Q: What chemical problem does this site pose for a nanobody?

A: The target, a DUF493 domain-containing protein from an unclassified Sulfurospirillum, presents aromatic and aliphatic side chains bordered by charges of both signs. A binder has to cover the greasy part while satisfying the polar groups around it.

Q: Here is the target: MAISQELKLDYPCRWQYKAIVESGVDVHSLVVAILDEREFSLRPSKNSAQGKYESHTITVLVHSDDDRKTIFETLKKEEKIKFVL

And the starting nanobody, numbered sequentially like the target: QVQLQESGGGLVQAGGSLRLSCVASGRSISDDAMVWFRQAPGKERKFVAAIQDEKTLYAESVKGRFTISRDNAKNTVHLQMNSLKPEDTAVYYCHSVNHYIASEYWGKGTQVTVSS

Structure prediction before any mutation:
Amino acid sequence: MAISQELKLDYPCRWQYKAIVESGVDVHSLVVAILDEREFSLRPSKNSAQGKYESHTITVLVHSDDDRKTIFETLKKEEKIKFVL
Amino acid sequence: QVQLQESGGGLVQAGGSLRLSCVASGRSISDDAMVWFRQAPGKERKFVAAIQDEKTLYAESVKGRFTISRDNAKNTVHLQMNSLKPEDTAVYYCHSVNHYIASEYWGKGTQVTVSS
């Protein structure tokens, strides 16, 4: 039986999500809609899939384990975001 | 702590096949996003394939030739590489990510060399 161990983070902290989307998706507008009034930064990732897909790194200030997980789940539910890393 | 161990690399002629394995220890990776990357000498690390739950994604350069799969009973992710080309020559790395537990790990890599 494996024992799951959650890493303890010092909050608030900046956390990164990598969103993989099809090329041409307006990632900025999508992330603005998801993060509402929350401040974030967004940049393309050099490790993205080439051709059909792009990877974008979203950096956002998170305030708790629940905040970090809620943001992940919201990003993961977005149909235009194919993967969240 | 998670430890990722890649295996199955080696030397193969163009047109051949290899099957890479990434075995995890320390905890179950069934809920993780699992990713294969590769890095050719002097190049940046490039995405190859990813699997999360039952969704898969492939770099265009490998689509149709490579297949990522997961065996949760063995805590293992595989990369089946068919129709290999010299351009596939690289060190292949396994990577795990789980935002629910703030977990991110890399394997040490396995060399794949495809000769013409």
């Amino acid at each position: 039986m494996a024992i799951s161990q959650e890493l303890k983070l010092d909050y608030p902290c900046r956390w990164q999500y990598k969103a993989i989307v099809e090329s041409g998706v307006d990632v900025h507008s999508l992330v603005v809609a998801i993060l509402d009034e929350r401040e974030f930064s967004l940049r393309p990732s050099k490790n993205s899939a080439q051709g059909k897909y792009e990877s974008h790194t979203i950096t956002v200030l998170v305030h708790s384990d629940d905040d970090r997980k809620t943001i992940f789940e919201t990003l993961k539910k977005e149909e235009k975001i194919k993967f969240v890393l | 702590q998670v430890q990722l161990q890649e295996s199955g690399g080696g030397l193969v002629q163009a047109g051949g096949s290899l099957r890479l394995s990434c075995v995890a220890s320390g905890r179950s990776i069934s809920d993780d996003a699992m990713v294969w990357f590769r890095q050719a000498p002097g190049k940046e690390r490039k995405f190859v394939a990813a699997i999360q739950d039952e969704k898969t994604l492939y770099a265009e350069s490998v689509k149709g030739r490579f297949t990522i799969s997961r065996d949760n009973a063995k805590n293992t992710v595989h990369l089946q590489m068919n129709s290999l080309k010299p351009e596939d020559t690289a060190v292949y790395y396994c990577h795990s990510v789980n935002h629910y537990i703030a977990s991110e790990y890399w394997g040490k890599g396995t060399q794949v060399t495809v000769s013409s």

How do they meet?

A: All structures and binding effects here are computed, and only experiments could confirm them. The binder's CDR2 lies against the target's F83, while CDR3 reaches W15, F72, L85 and the N-terminal loop. Each step alters the template, meaning the best design so far.

Q: What do D53E in CDR2 and H99E and Y100Q in CDR3 do together?

A: They bring a large predicted loss, with no reliable pose. In the template, D53 forms a salt bridge with the target's K76, H99 nestles among its W15, Y17, F72 and L85, and Y100 rests on its helix. Putting a carboxylate in that greasy pocket is plausibly costly, though the swaps cannot be separated.

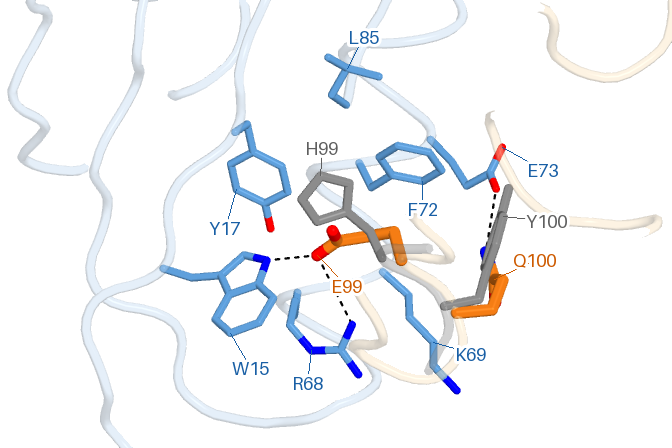
H99E and Y100Q near the target's W15, F72 and L85, with old side chains gray, new ones orange and target residues blue. In every panel, a dashed line is a polar contact in that particular model; the discussion ignores those that don't recur across predictions.

Q: And H99Q with I101T, both in CDR3?

A: The modelled interaction gets weaker. Q99 touches only the target's F72, giving up histidine's hydrogen bonds, and T101 brushes the target's L7 without the former backbone pairing. The pose shifts, trading contacts elsewhere. Glutamine may be a poor substitute for a flat ring.

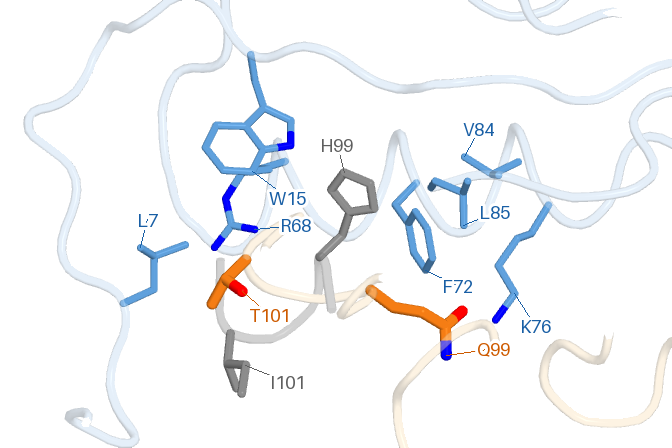
H99Q and I101T with the target's L7, W15 and F72.

Q: What about S28A, Q52R and Y100H, one in each CDR?

A: That is predicted to be deleterious, and the pose is uncertain. S28 has no steady contact to lose, whereas Q52 lies on the target's F83 and Y100 on its K69, F72 and E73. Arginine at 52 might be repelled by the target's nearby K76.

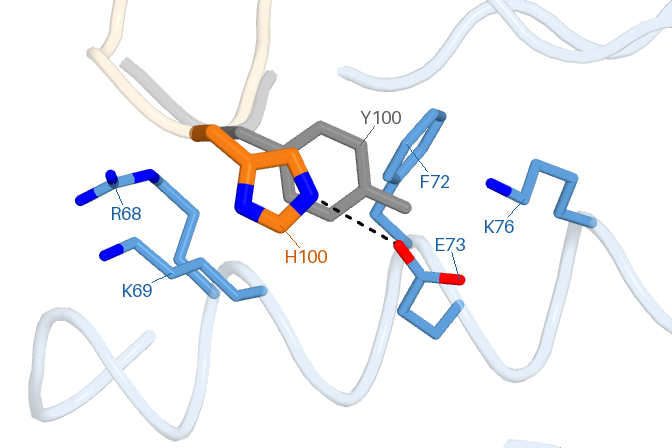
Y100H beside the target's K69, F72 and E73.

Q: R27S alone, in CDR1?

A: It is predicted to be neutral, so the template stays. Arginine only grazes the target's A2. Serine hydrogen-bonds to the target's S4, but the binder's V97 loses touch with L85 on the target. A new hydrogen bond at the rim need not be a net benefit.

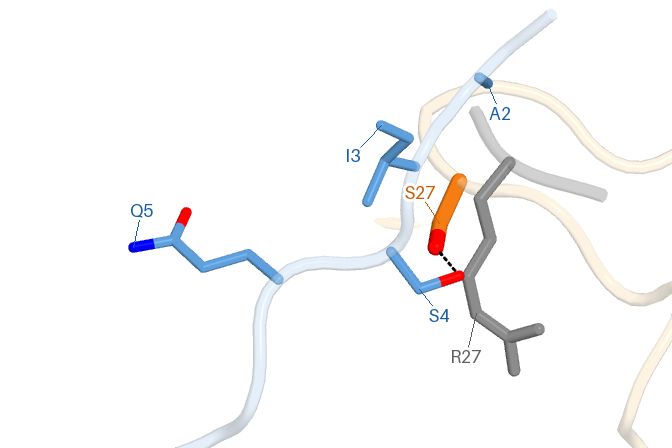
R27S near the target's A2 and S4.

Q: How do V35W in CDR1 and D53T in CDR2 fare?

A: The modelled interaction gets much weaker, and no dependable pose emerges. V35 sits against the target's L85, where tryptophan may not fit, and threonine lacks the charge that pairs D53 with the target's K76. Either could be responsible.

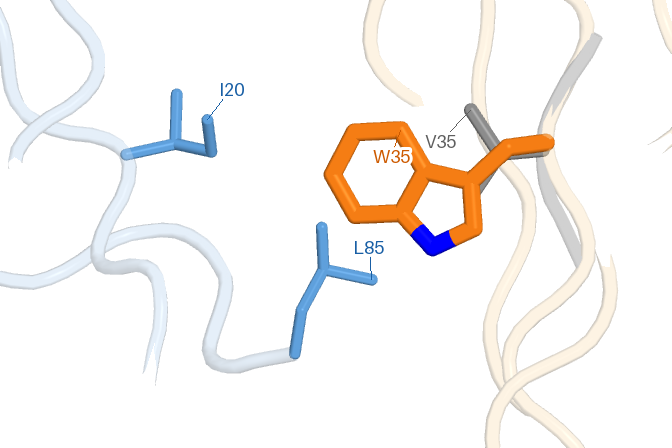
V35W with the target's I20 and L85.

Q: Suppose Q52S in CDR2 joins H99V and I101Y in CDR3?

A: The result is a predicted loss. S52 still touches the target's F83, and Y101 adds a hydrogen bond to its Q5. But V99 keeps only the target's F72 and a backbone bond to R68, a residue that the binder's Y100 now lets go. Valine seems unable to replace histidine's reach and polar nitrogens.

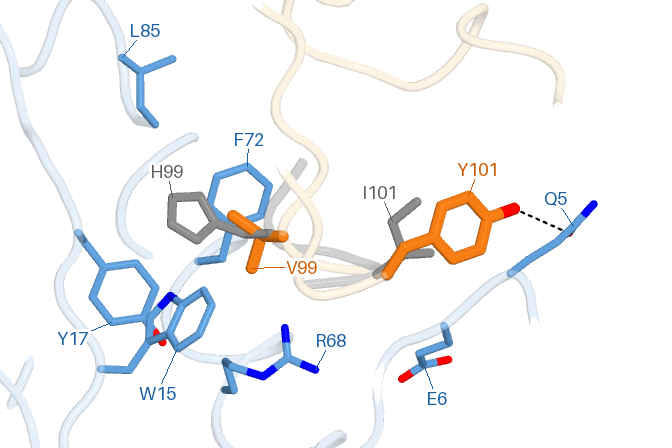
H99V and I101Y with the target's Q5, W15 and F72.

Q: What happens with K55R in CDR2 plus Y100R and I101T in CDR3?

A: The modelled interaction gets stronger, and this becomes the template. R100 still lies on the target's F72 and forms a salt bridge with its E73, despite approaching the like-charged K76. R55 retains lysine's hydrogen bond to the target's K82 backbone, and T101 keeps isoleucine's contacts with E6 and L7. The binder's Q52 also gains a bond to the target's V84 backbone. The salt bridge is an attractive explanation, but no swap is isolated.

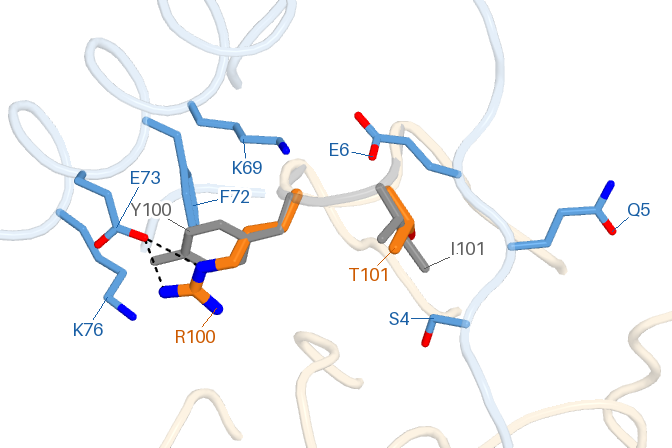
Y100R and I101T with the target's E6, F72, E73 and K76.

Q: Now R55P and L57F in CDR2, with H99F in CDR3?

A: A large loss is predicted, without a trustworthy pose. Proline cannot donate R55's hydrogen bond, and phenylalanine may crowd L57's place against the target's Y53 and F83. F99 remains aromatic but cannot make histidine's side-chain hydrogen bonds.

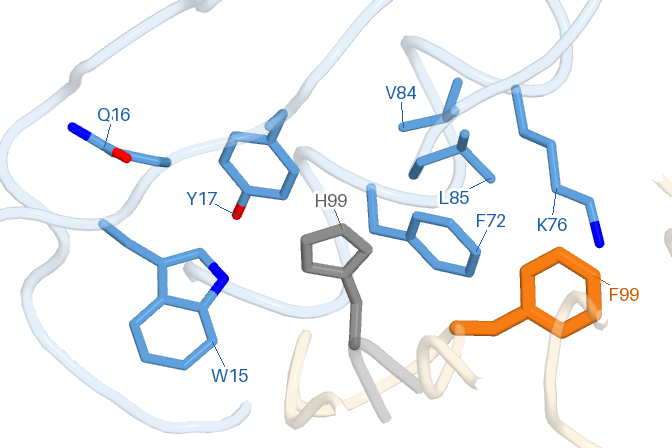
H99F laid onto the template's pose, near the target's W15, Y17 and L85.

Q: What does V97I in CDR3 do by itself?

A: It is predicted to be beneficial and is carried forward. Both side chains rest against the target's L85, so no new partner explains the result. Isoleucine's extra carbon probably fills that hydrophobic contact more snugly.

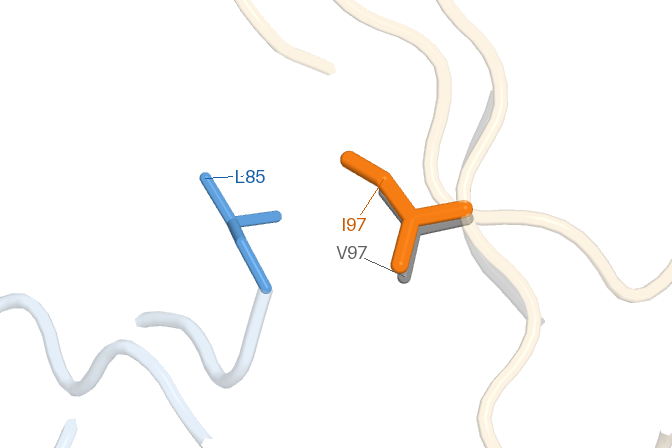
V97I beside the target's L85.

Q: And R55N in CDR2 with I97F and H99Y in CDR3?

A: These are predicted to be strongly deleterious, leaving the pose unresolved. I97 and H99 both touch the target's L85, and two larger rings may overfill that space. Asparagine may also be too short to reach the target's K82 backbone as R55 does.

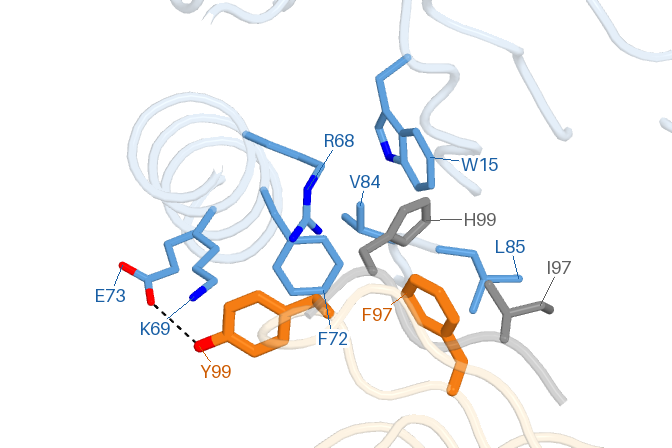
H99Y and I97F with the target's W15, F72 and L85.

Q: What about E54D, in CDR2?

A: The modelled interaction is essentially unchanged, and the template keeps E54. Neither acid makes steady contact with the target, so shortening the side chain while preserving its charge apparently matters little.

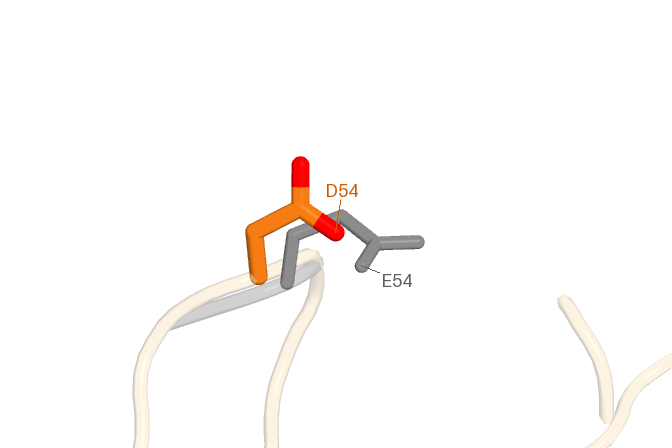
E54D, with no target residue close enough to be drawn.

Q: How does CDR3 take H99Y with R100L?

A: The predicted loss is large, and no pose is convincing. Leucine cannot continue R100's salt bridge with the target's E73. Tyrosine is longer than histidine and places its polar group differently, so it may miss the bonds to the target's W15 and the L85 backbone.

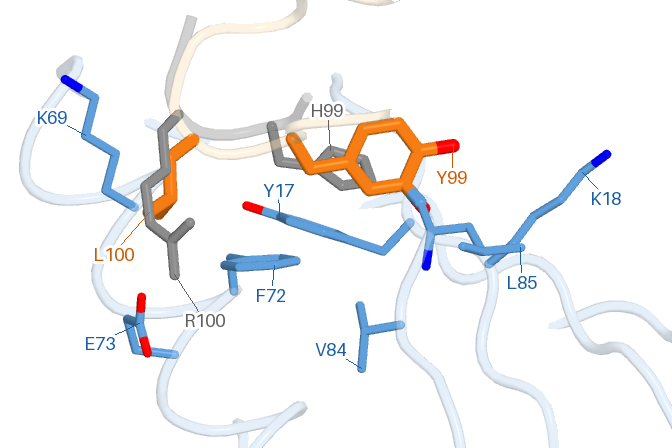
H99Y and R100L with the target's Y17, F72 and E73.

Q: Q52F in CDR2 and T101V in CDR3?

A: Together they make the modelled interaction far weaker, with no settled pose. Q52 lies on the target's F83 while hydrogen-bonding to its V84 backbone, and phenylalanine could do only the former. Valine removes a hydroxyl beside the target's E6, though the similarly nonpolar isoleucine sits there in the starting design.

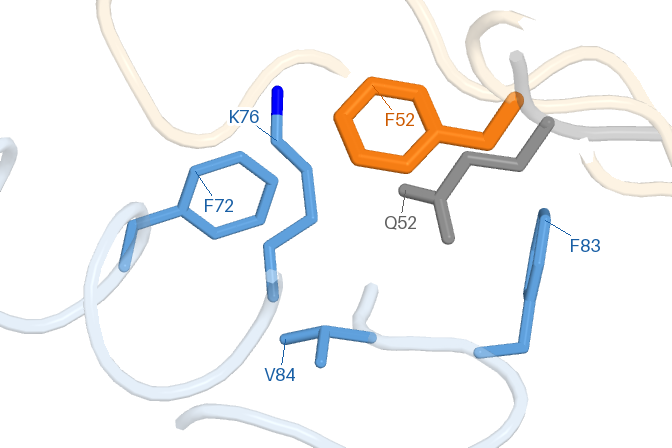
Q52F near the target's F83 and V84.

Q: What follows from A59S in CDR2 and T101R in CDR3?

A: A predicted gain, and the template takes both. Where threonine simply touches the target's E6, arginine adds a salt bridge. Nearby, the binder's A102 pairs backbones with the target's L7, S103 meets E6 and Y105 meets S4. Position 59 goes from grazing the target's A49 to no steady contact, so arginine is the likelier cause, though it never appears as a lone swap.

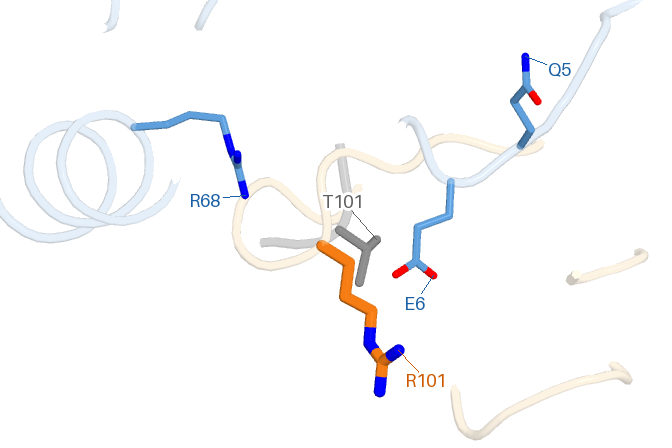
T101R with the target's Q5, E6 and R68.

Q: And R100Y, R101T and A102P, all in CDR3?

A: The modelled interaction weakens sharply. Both arginine salt bridges disappear: Y100 offers the target's E73 a hydrogen bond instead, and T101 hardly reaches its E6. P102 keeps the backbone bond to the target's L7 and adds contact with L9 and R68. Lost charge pairing may explain this, and proline could also strain the loop.

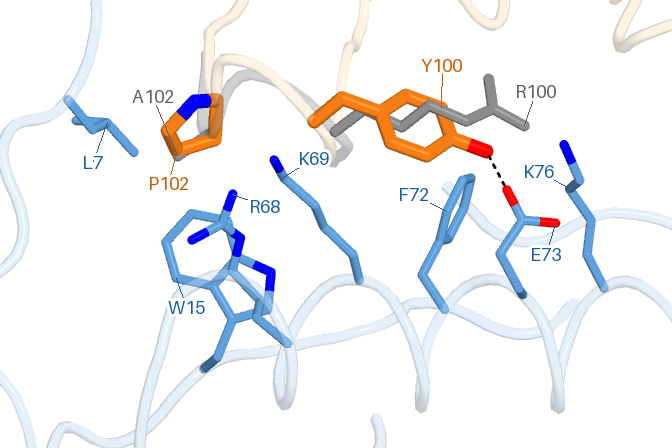
R100Y and A102P with the target's L7, W15 and E73.

Q: What of Q52V and L57V in CDR2, with H99D in CDR3?

A: They are predicted to be highly deleterious, and the binder's placement is doubtful. The valines shorten two side chains covering the target's F83 and remove Q52's hydrogen-bonding amide. Aspartate would put a negative charge among the target's aromatic rings, where shedding water is expensive.

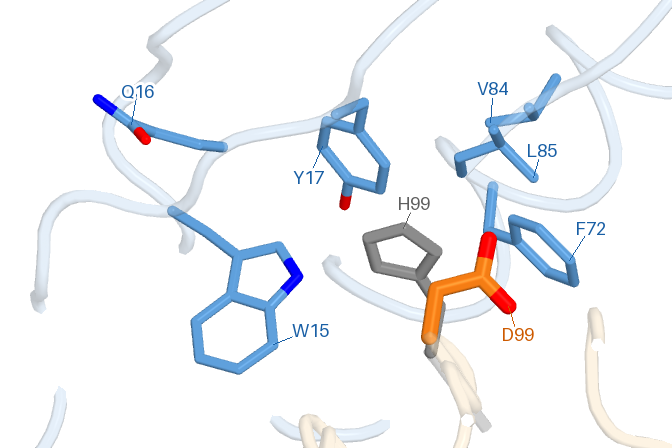
H99D laid onto the template's pose, near the target's W15, Y17 and F72.

Q: Take Q52I in CDR2 with R100D and R101Y in CDR3?

A: Here the prediction is a large loss, with no credible pose. Aspartate would face the target's E73 with a like charge, tyrosine cannot form a salt bridge with its E6, and isoleucine cannot replace Q52's bond to its V84 backbone. Their separate shares are unknown.

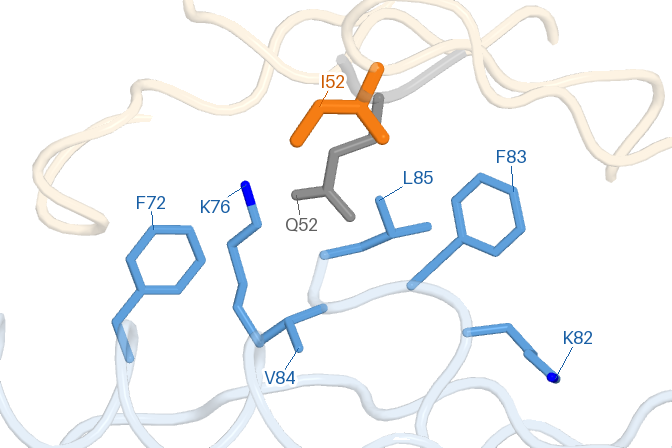
Q52I laid onto the template's pose, near the target's K76, F83 and V84.

Q: How about V35I in CDR1 with A102V and Y105R in CDR3?

A: The modelled interaction gets much weaker. I35, like valine, only skims the target's L85. V102 touches more of the target, at L7 and L9, but loses alanine's backbone bond to L7. R105 abandons tyrosine's contacts with the target's S4, Q5 and E6 backbone, and the binder's S103 leaves E6 too. CDR3 appears to loosen its hold on the N-terminal loop.

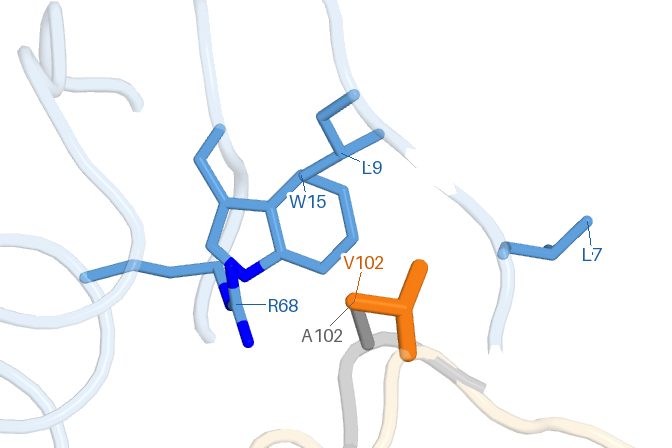
A102V with the target's L7, L9 and W15.

Q: Which design comes out best overall?

A: The one carrying K55R, A59S, V97I, Y100R and I101R, with a confidently modelled interface and a large predicted gain over the start: QVQLQESGGGLVQAGGSLRLSCVASGRSISDDAMVWFRQAPGKERKFVAAIQDERTLYSESVKGRFTISRDNAKNTVHLQMNSLKPEDTAVYYCHSINHRRASEYWGKGTQVTVSS

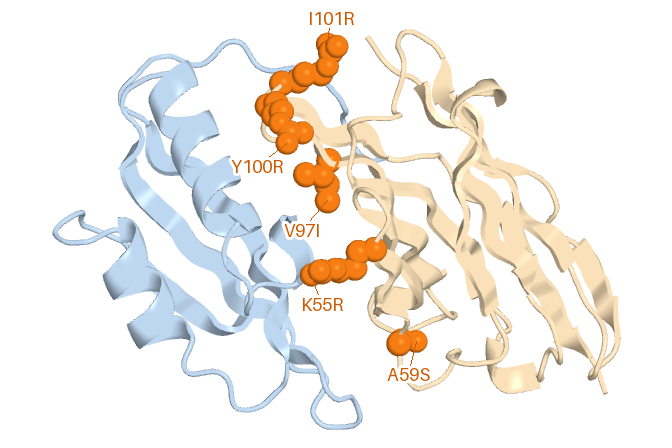
The final complex, with the target pale blue, the binder pale orange and side chains that differ from the start as orange spheres.

Q: So what does this target want from a binder?

A: The predictions favor histidine at 99, set among the target's W15, Y17, F72 and L85 and able to hydrogen-bond there. Every design replacing it fares worse, although each carries other swaps too. Beside it, isoleucine at 97 suits the target's L85, the only predicted gain traced to a single swap. Arginines at 100 and 101 are favored opposite the target's E73 and E6, while a small residue at 102 and tyrosine at 105 let CDR3 lie along the N-terminal loop.

In CDR2, the favored arrangement covers the target's F83 with Q52, R55 and L57, hydrogen-bonds to the neighboring strand backbone, and pairs D53 with the target's K76. The swaps at 27 and 54 make little predicted difference. With the caution that grouped swaps share the blame, the predictions argue against acids at 99 or 100, bulky rings at 35, 97 or 99, a purely nonpolar residue at 52, and trading salt bridges or backbone pairing for extra greasy contact.